Interviewer: What is the target?

Designer: The epsilon subunit of DNA-directed RNA polymerase from Bacillaceae. The site spans a helix, neighbouring strands and loops, and the C-terminal tail. All structures and binding outcomes here are computed, not measured.

Interviewer: The target sequence is: MVFKVYYQEDPKNVPVREHTQVIYVEGESEREVRDKIKDFPYNIEYVEAVTGAYYEYEKKNKEDFNVLELG

The starting antibody Fv is: VH: EVQLVESGPALVKPTQTLTLTCSFSGFSLSTSSVYISWIRQPPGKALEWLALINISSSSNYITYSSSLKTRLTISKDTSKSQVVLTMTNMDPVDTATYYCARLTFRGSPRKAALDLWGRGTLVTVSS VL: QPVLTQPPSASGTPGQRVTISCSGSSSSFGSYFVSWYQQVPGTAPKLLIYGNNNRASGVPDRFSGSKSATSASLAISGLQSEDEADYYCAAIKIFNRRYVVFGGGTKLTVL

Modelled complex:
Amino acid sequence: MVFKVYYQEDPKNVPVREHTQVIYVEGESEREVRDKIKDFPYNIEYVEAVTGAYYEYEKKNKEDFNVLELG
Amino acid sequence: EVQLVESGPALVKPTQTLTLTCSFSGFSLSTSSVYISWIRQPPGKALEWLALINISSSSNYITYSSSLKTRLTISKDTSKSQVVLTMTNMDPVDTATYYCARLTFRGSPRKAALDLWGRGTLVTVSS
Amino acid sequence: QPVLTQPPSASGTPGQRVTISCSGSSSSFGSYFVSWYQQVPGTAPKLLIYGNNNRASGVPDRFSGSKSATSASLAISGLQSEDEADYYCAAIKIFNRRYVVFGGGTKLTVL
Repeated sequence: MVFKVYYQEDPKNVPVREHTQVIYVEGESEREVRDKIKDFPYNIEYVEAVTGAYYEYEKKNKEDFNVLELG
Repeated sequence: EVQLVESGPALVKPTQTLTLTCSFSGFSLSTSSVYISWIRQPPGKALEWLALINISSSSNYITYSSSLKTRLTISKDTSKSQVVLTMTNMDPVDTATYYCARLTFRGSPRKAALDLWGRGTLVTVSS
Repeated sequence: QPVLTQPPSASGTPGQRVTISCSGSSSSFGSYFVSWYQQVPGTAPKLLIYGNNNRASGVPDRFSGSKSATSASLAISGLQSEDEADYYCAAIKIFNRRYVVFGGGTKLTVL
């Protein structure tokens, strides 16, 4: 399954919604995805599953669409 | 028998296009957390990263060195267990040993490393 | 992409402890994982340290790594003549884009 992860890149700045960034991570559950990426120094705001038509829409409409597969 | 082997011409003339092949064996193509990366090293100088590509048959991810991206193309043929690097408009300053190496981070970003290197192939650019 | 700065050379005598620094030029250096490579002249590089401070399989425990927000260090204790080599740090980015940056390398001489 693929999960869309919303995060803030710079922990020294005050988090604002305009600075929220997105990546896509492969995993079996939201908990597994959060555990896989916990070592990164980023503020993880939200994680949601991306399946079916939603996945195809994101793939087509994101310029730099790629899925991080950590295994 | 996990190994990487670089192949290509030993001599290239200025302005020509270099094509290098990395043949890999002994590890699975089923994970997308495994990448082949190209690195070069001019004689007596530092290592310079060039490009990487994932070796999965189900997805494709590529990045290039920002300074060389207009001259580089990387591709794969998973049925042949090969990665190919093409570098255009070669110049004498591009004379280097070219390595392919495996980047893996199986299950953890903390495990990210170039953990397997080929022996390298020397490419001389001279008229 | 960050620039990684290493001293061009380092030296020590057998039994001493030597450290090799790797300084990052980018404010985002803290988000990278650093690895270290040993290159004996005429050979391909070999992985020593990954994930800032983890030894690769077969690497003696006299090799160790550390990292802060702006720099990383490779330490070699109990220096031996076979440690004479070039040492490279690398910053590996994988989160939103995947790429590698090498330091300029440090030539270690064992006196």

How do we name residues?

Designer: Numbering is sequential along each chain. HC and LC mark the binder's heavy and light chains, and unprefixed residues are the target's. Each round is compared with the reference, the best design so far.

Interviewer: Does binding survive HC Y61F intact?

Designer: No, it is predicted to weaken sharply. HC Y61, in CDR-H2, rests against N66 in the tail. Phenylalanine lacks only the hydroxyl, yet no reliable pose emerges. That group may matter, though the contacts don't show why.

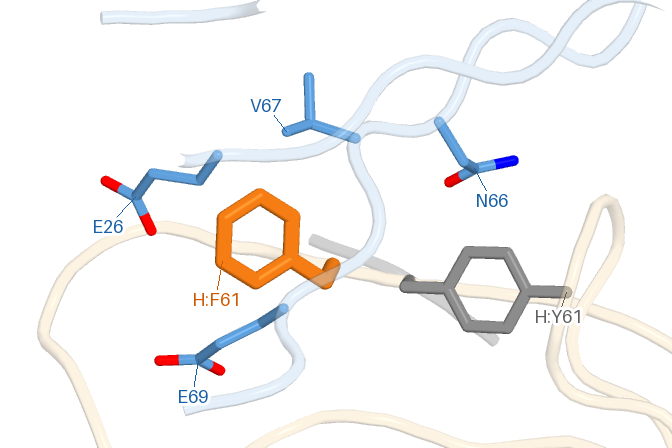
HC Y61F near E26, N66, V67 and E69, with the old side chain gray, the new orange and target residues blue. The close-ups each come from a single predicted structure, whose polar contacts are dashed; the discussion ignores those that don't recur across predictions.

Interviewer: What is the expected affinity change for LC K93R?

Designer: None to speak of. The CDR-L3 lysine only grazes E9 and Y42. Arginine forms a salt bridge with E9 and a hydrogen bond to Y42, without a predicted benefit, so we keep lysine.

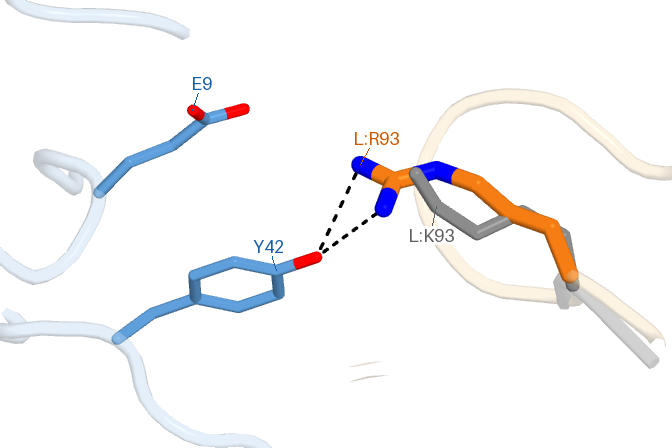
LC K93R with E9 and Y42.

Interviewer: How does LC S28N, K93R and N96P together compare with the reference?

Designer: It falls far short in the prediction, with no dependable pose. LC S28 has no steady contact, and LC N96 only brushes residues including Y7 and I23. LC K93R is neutral alone, so suspicion falls on the other two or the combination.

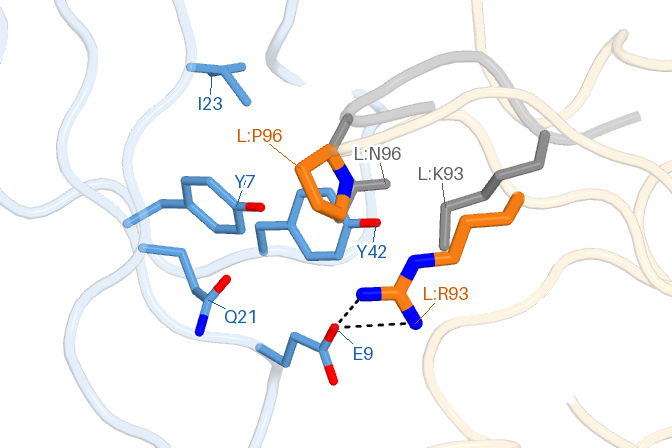
LC N96P and K93R with Y7, E9, Q21, I23 and Y42.

Interviewer: Does binding hold with HC S32K, HC G107L and LC F33R?

Designer: Yes, the model leaves it about level. HC K32 trades a hydrogen bond to E69 for a salt bridge with E26, while HC L107 loses glycine's backbone bond to L70. LC R33 bonds to the D39 backbone instead of packing against D39 and F40. Gains and losses may cancel, and the reference stays.

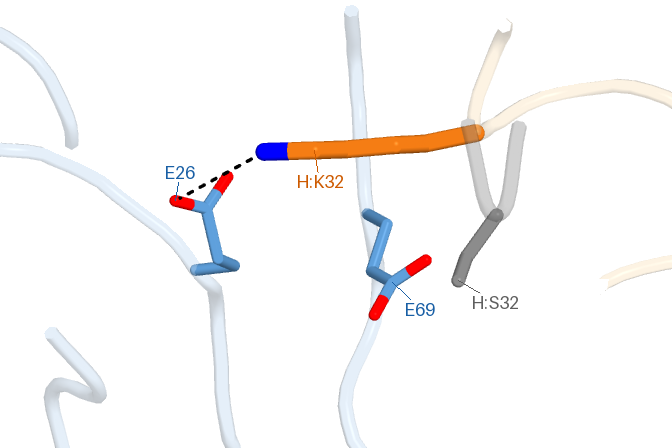
HC S32K with E26 and E69.

Interviewer: What change is expected from HC Y61G?

Designer: A large decrease, with no settled pose. Glycine removes the ring that lies against N66 and probably loosens the loop.

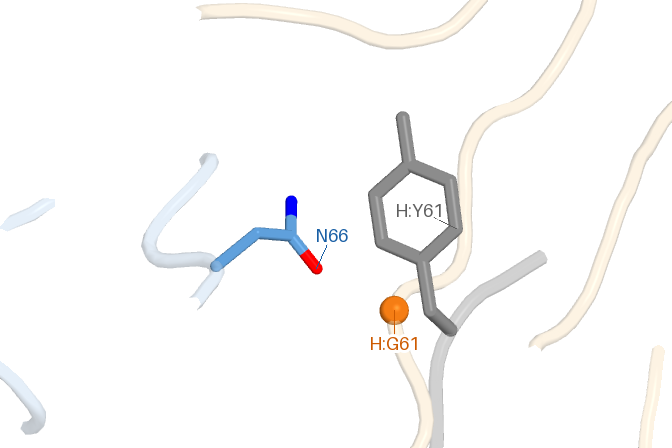
HC Y61G with N66.

Interviewer: How does HC S32D with LC G30R and S31N compare?

Designer: It is predicted to fall short, and its placement is uncertain. Aspartate replaces a serine bonded to E69, so repulsion is plausible. But LC S31 packs against P41 and Y42, and LC G30 grazes P41, so the cause could lie in CDR-L1.

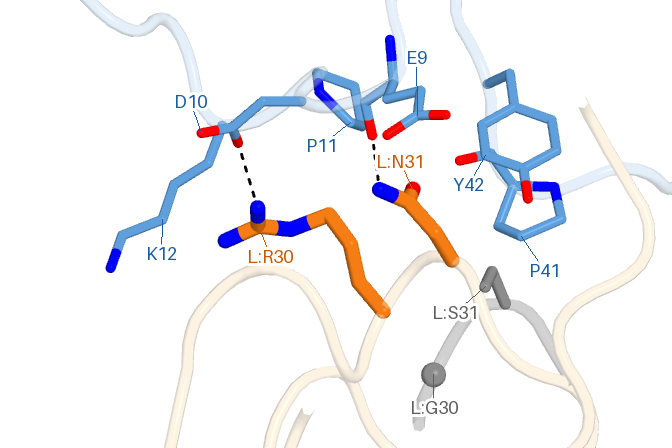
LC S31N and G30R with E9, D10, P11, K12, P41 and Y42.

Interviewer: Does binding survive HC S33D, HC P109L and LC F33G?

Designer: No, modelled binding drops steeply, leaving no trustworthy pose. HC S33 touches L70, HC P109 touches F40 and L70, and LC F33 covers D39 and F40. Adding charge and removing a ring beside these hydrophobic residues could each hurt.

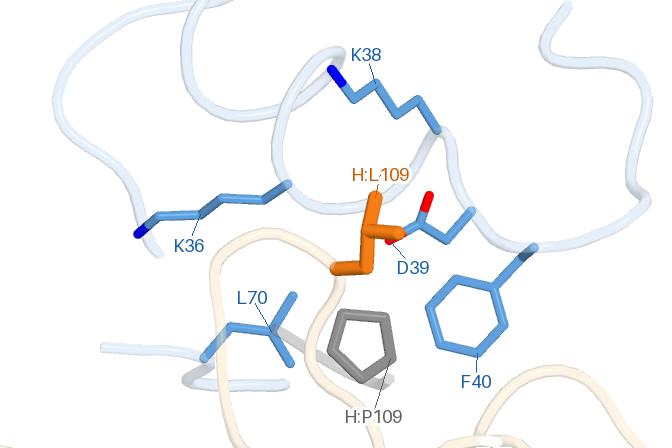
HC P109L laid onto the reference pose, with K36, K38, D39, F40 and L70.

Interviewer: What is the expected change for HC S32G?

Designer: Essentially none. Glycine still hydrogen-bonds to E69, through its backbone, so this CDR-H1 side chain seems dispensable. The reference is unchanged.

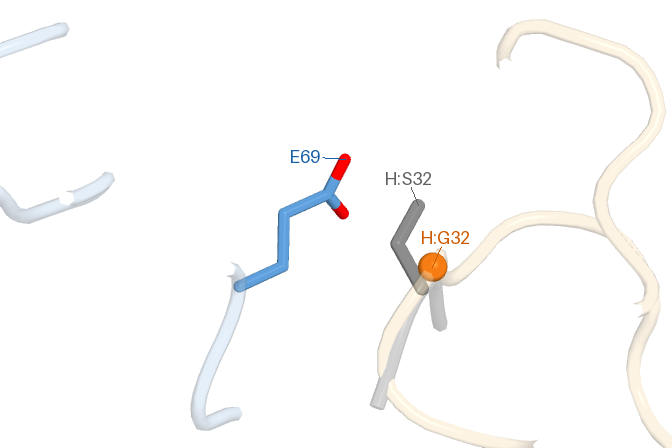
HC S32G with E69.

Interviewer: How does HC Y61R with HC S108D and LC S31G measure up?

Designer: Far below the reference in the model, without a clear pose. The tyrosine against N66 goes, as does the serine against P41 and Y42, and an aspartate arrives near acidic D39. None is isolated here.

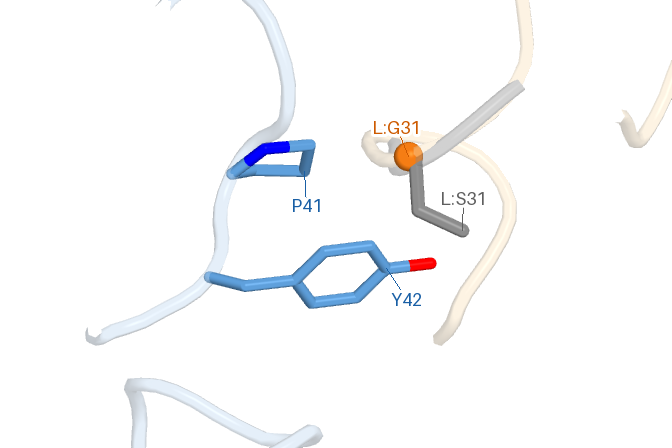
LC S31G laid onto the reference pose, with P41 and Y42.

Interviewer: Does binding withstand LC R98K?

Designer: No, it is predicted to weaken greatly, with no reliable pose. This CDR-L3 arginine hydrogen-bonds to N66 and lies against L68. Lysine keeps the charge, so charge alone apparently isn't what serves here.

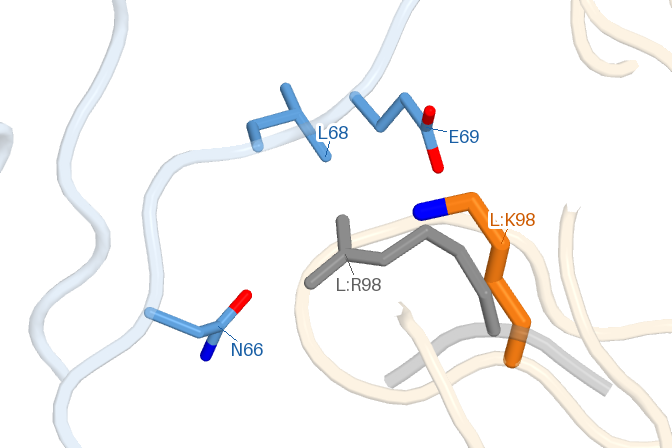
LC R98K with N66, L68 and E69.

Interviewer: What should we expect from LC F33K?

Designer: A large computed decrease, and an unresolved pose. The CDR-L1 ring packs against D39 and F40, which lysine may cover poorly. Arginine is tolerated here alongside other substitutions, so a ring isn't always required.

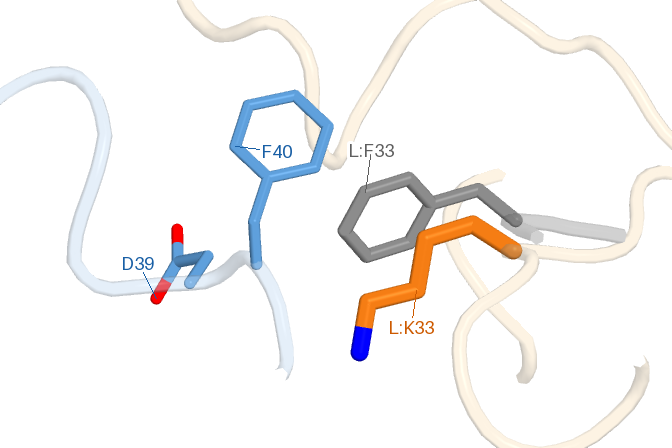
LC F33K laid onto the reference pose, with D39 and F40.

Interviewer: How does HC S33H, Y61A and P109W compare?

Designer: It is predicted to fall far short, with no credible pose. Larger rings may crowd L70 and F40, while alanine removes the tyrosine against N66. Every variant replacing that tyrosine has fared badly.

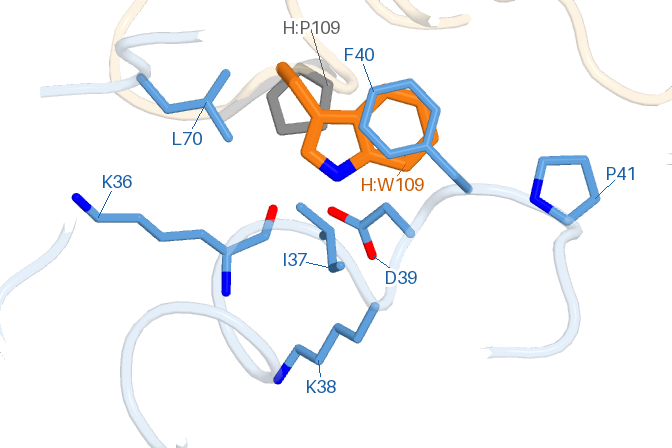
HC P109W laid onto the reference pose, with K36, I37, K38, D39, F40, P41 and L70.

Interviewer: Is binding intact with HC R110H?

Designer: No, it weakens in the prediction, and the pose is uncertain. The CDR-H3 arginine forms a salt bridge with D39. Histidine, shorter and mostly uncharged, probably cannot replace it.

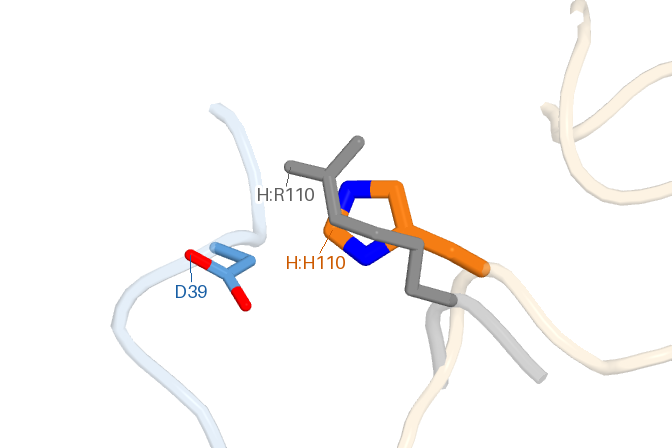
HC R110H with D39.

Interviewer: What is the expected change for HC P109V with LC N96P and R98I?

Designer: An increase, making this the new reference. Unlike proline, valine has a backbone NH, and HC V109 forms a backbone bond with K36 while packing against I37 and L70. LC I98 gives up the N66 bond but keeps hydrophobic contact with L68, and LC P96 grazes Y7 and I23. HC Y35 and N54 gain bonds to E69, and HC Y61 reaches V67. No substitution can take sole credit.

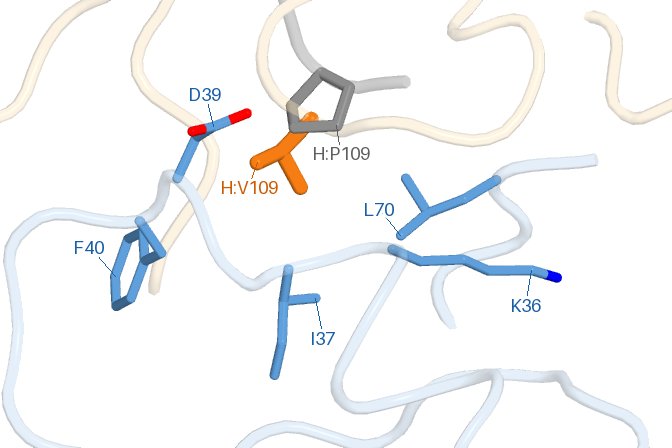
HC P109V with K36, I37, D39, F40 and L70.

Interviewer: How does adding LC G30R, N53S and R97S compare?

Designer: It outperforms the reference in the model, and all three carry forward. None makes steady contact, and the old LC R97 only brushes N66 by now. LC P96 settles against I23, but the contacts explain little.

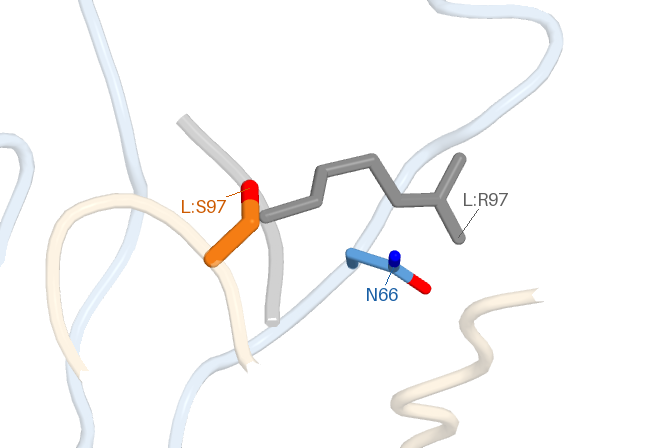
LC R97S with N66.

Interviewer: Does binding survive HC A112P?

Designer: Yes, and it is predicted to improve, so we keep it. Neither residue has steady target contact, but proline may stiffen CDR-H3. The pose shifts: HC V109 leaves F40 and gains K38 and D39, HC S33 meets L70, and CDR-H2 loses backbone bonds to N66 and V67.

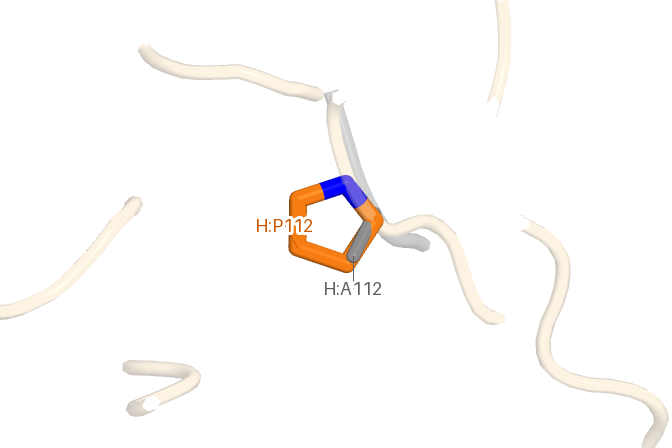
HC A112P, with the old binder laid onto the new pose and no target residue close enough to draw.

Interviewer: What change is expected from HC S33P, HC R110Q and LC F95R?

Designer: A large decrease, with a different pose. LC F95 nestles among Y7, I23, I37, F40, Y42 and L68, whereas arginine only bonds to the F40 and Y42 backbones. HC Q110 loses arginine's bonds to K36, L70 and G71, and HC P33 moves from L70 to F40 and Y42. Losing the phenylalanine's packing is a plausible cause, but untested alone.

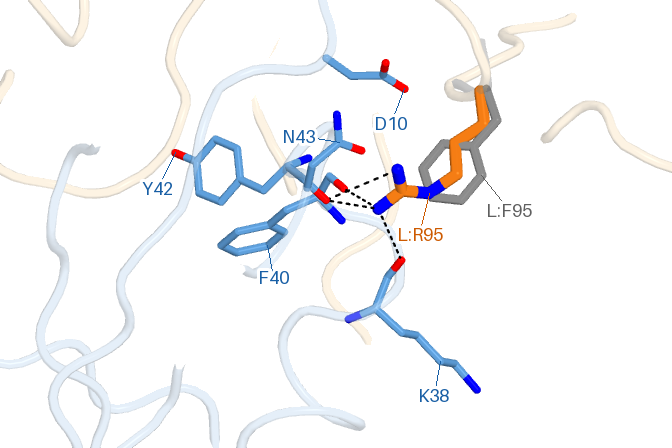
LC F95R, with the old binder laid onto the new pose, near D10, K38, F40, Y42 and N43.

Interviewer: Which design is best overall?

Designer: The one carrying HC P109V and A112P with LC G30R, N53S, N96P, R97S and R98I. It is predicted to bind far better than the start, with moderate confidence in its interface.

Its sequence is: VH: EVQLVESGPALVKPTQTLTLTCSFSGFSLSTSSVYISWIRQPPGKALEWLALINISSSSNYITYSSSLKTRLTISKDTSKSQVVLTMTNMDPVDTATYYCARLTFRGSVRKPALDLWGRGTLVTVSS VL: QPVLTQPPSASGTPGQRVTISCSGSSSSFRSYFVSWYQQVPGTAPKLLIYGNSNRASGVPDRFSGSKSATSASLAISGLQSEDEADYYCAAIKIFPSIYVVFGGGTKLTVL

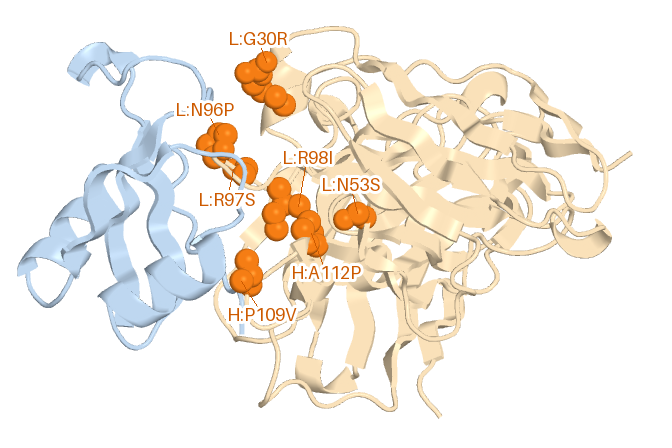
The final complex, target pale blue and binder pale orange, with changed side chains as orange spheres.

Interviewer: What does this target want from a binder?

Designer: The predictions favor hydrophobic cover for the patch around F40, Y42 and L68, supplied by LC F95, I94, F33 and I98. They favor tyrosine at HC 61 along the tail, and arginine at HC 110, bonding to the L70 and G71 backbones. In CDR-H3, they favor proline at HC 112 and, within a combination, valine at HC 109. At the edges, HC Y35, N54, S56 and S57 offer hydrogen bonds to E69, while LC K93 and R30 pair with E9 and D10.

They argue against replacing HC Y61 or R110, against lysine at LC 33 or 98 and, less certainly, against charge at LC 95 or a large ring at HC 109. An extra salt bridge is no guarantee of better predicted binding.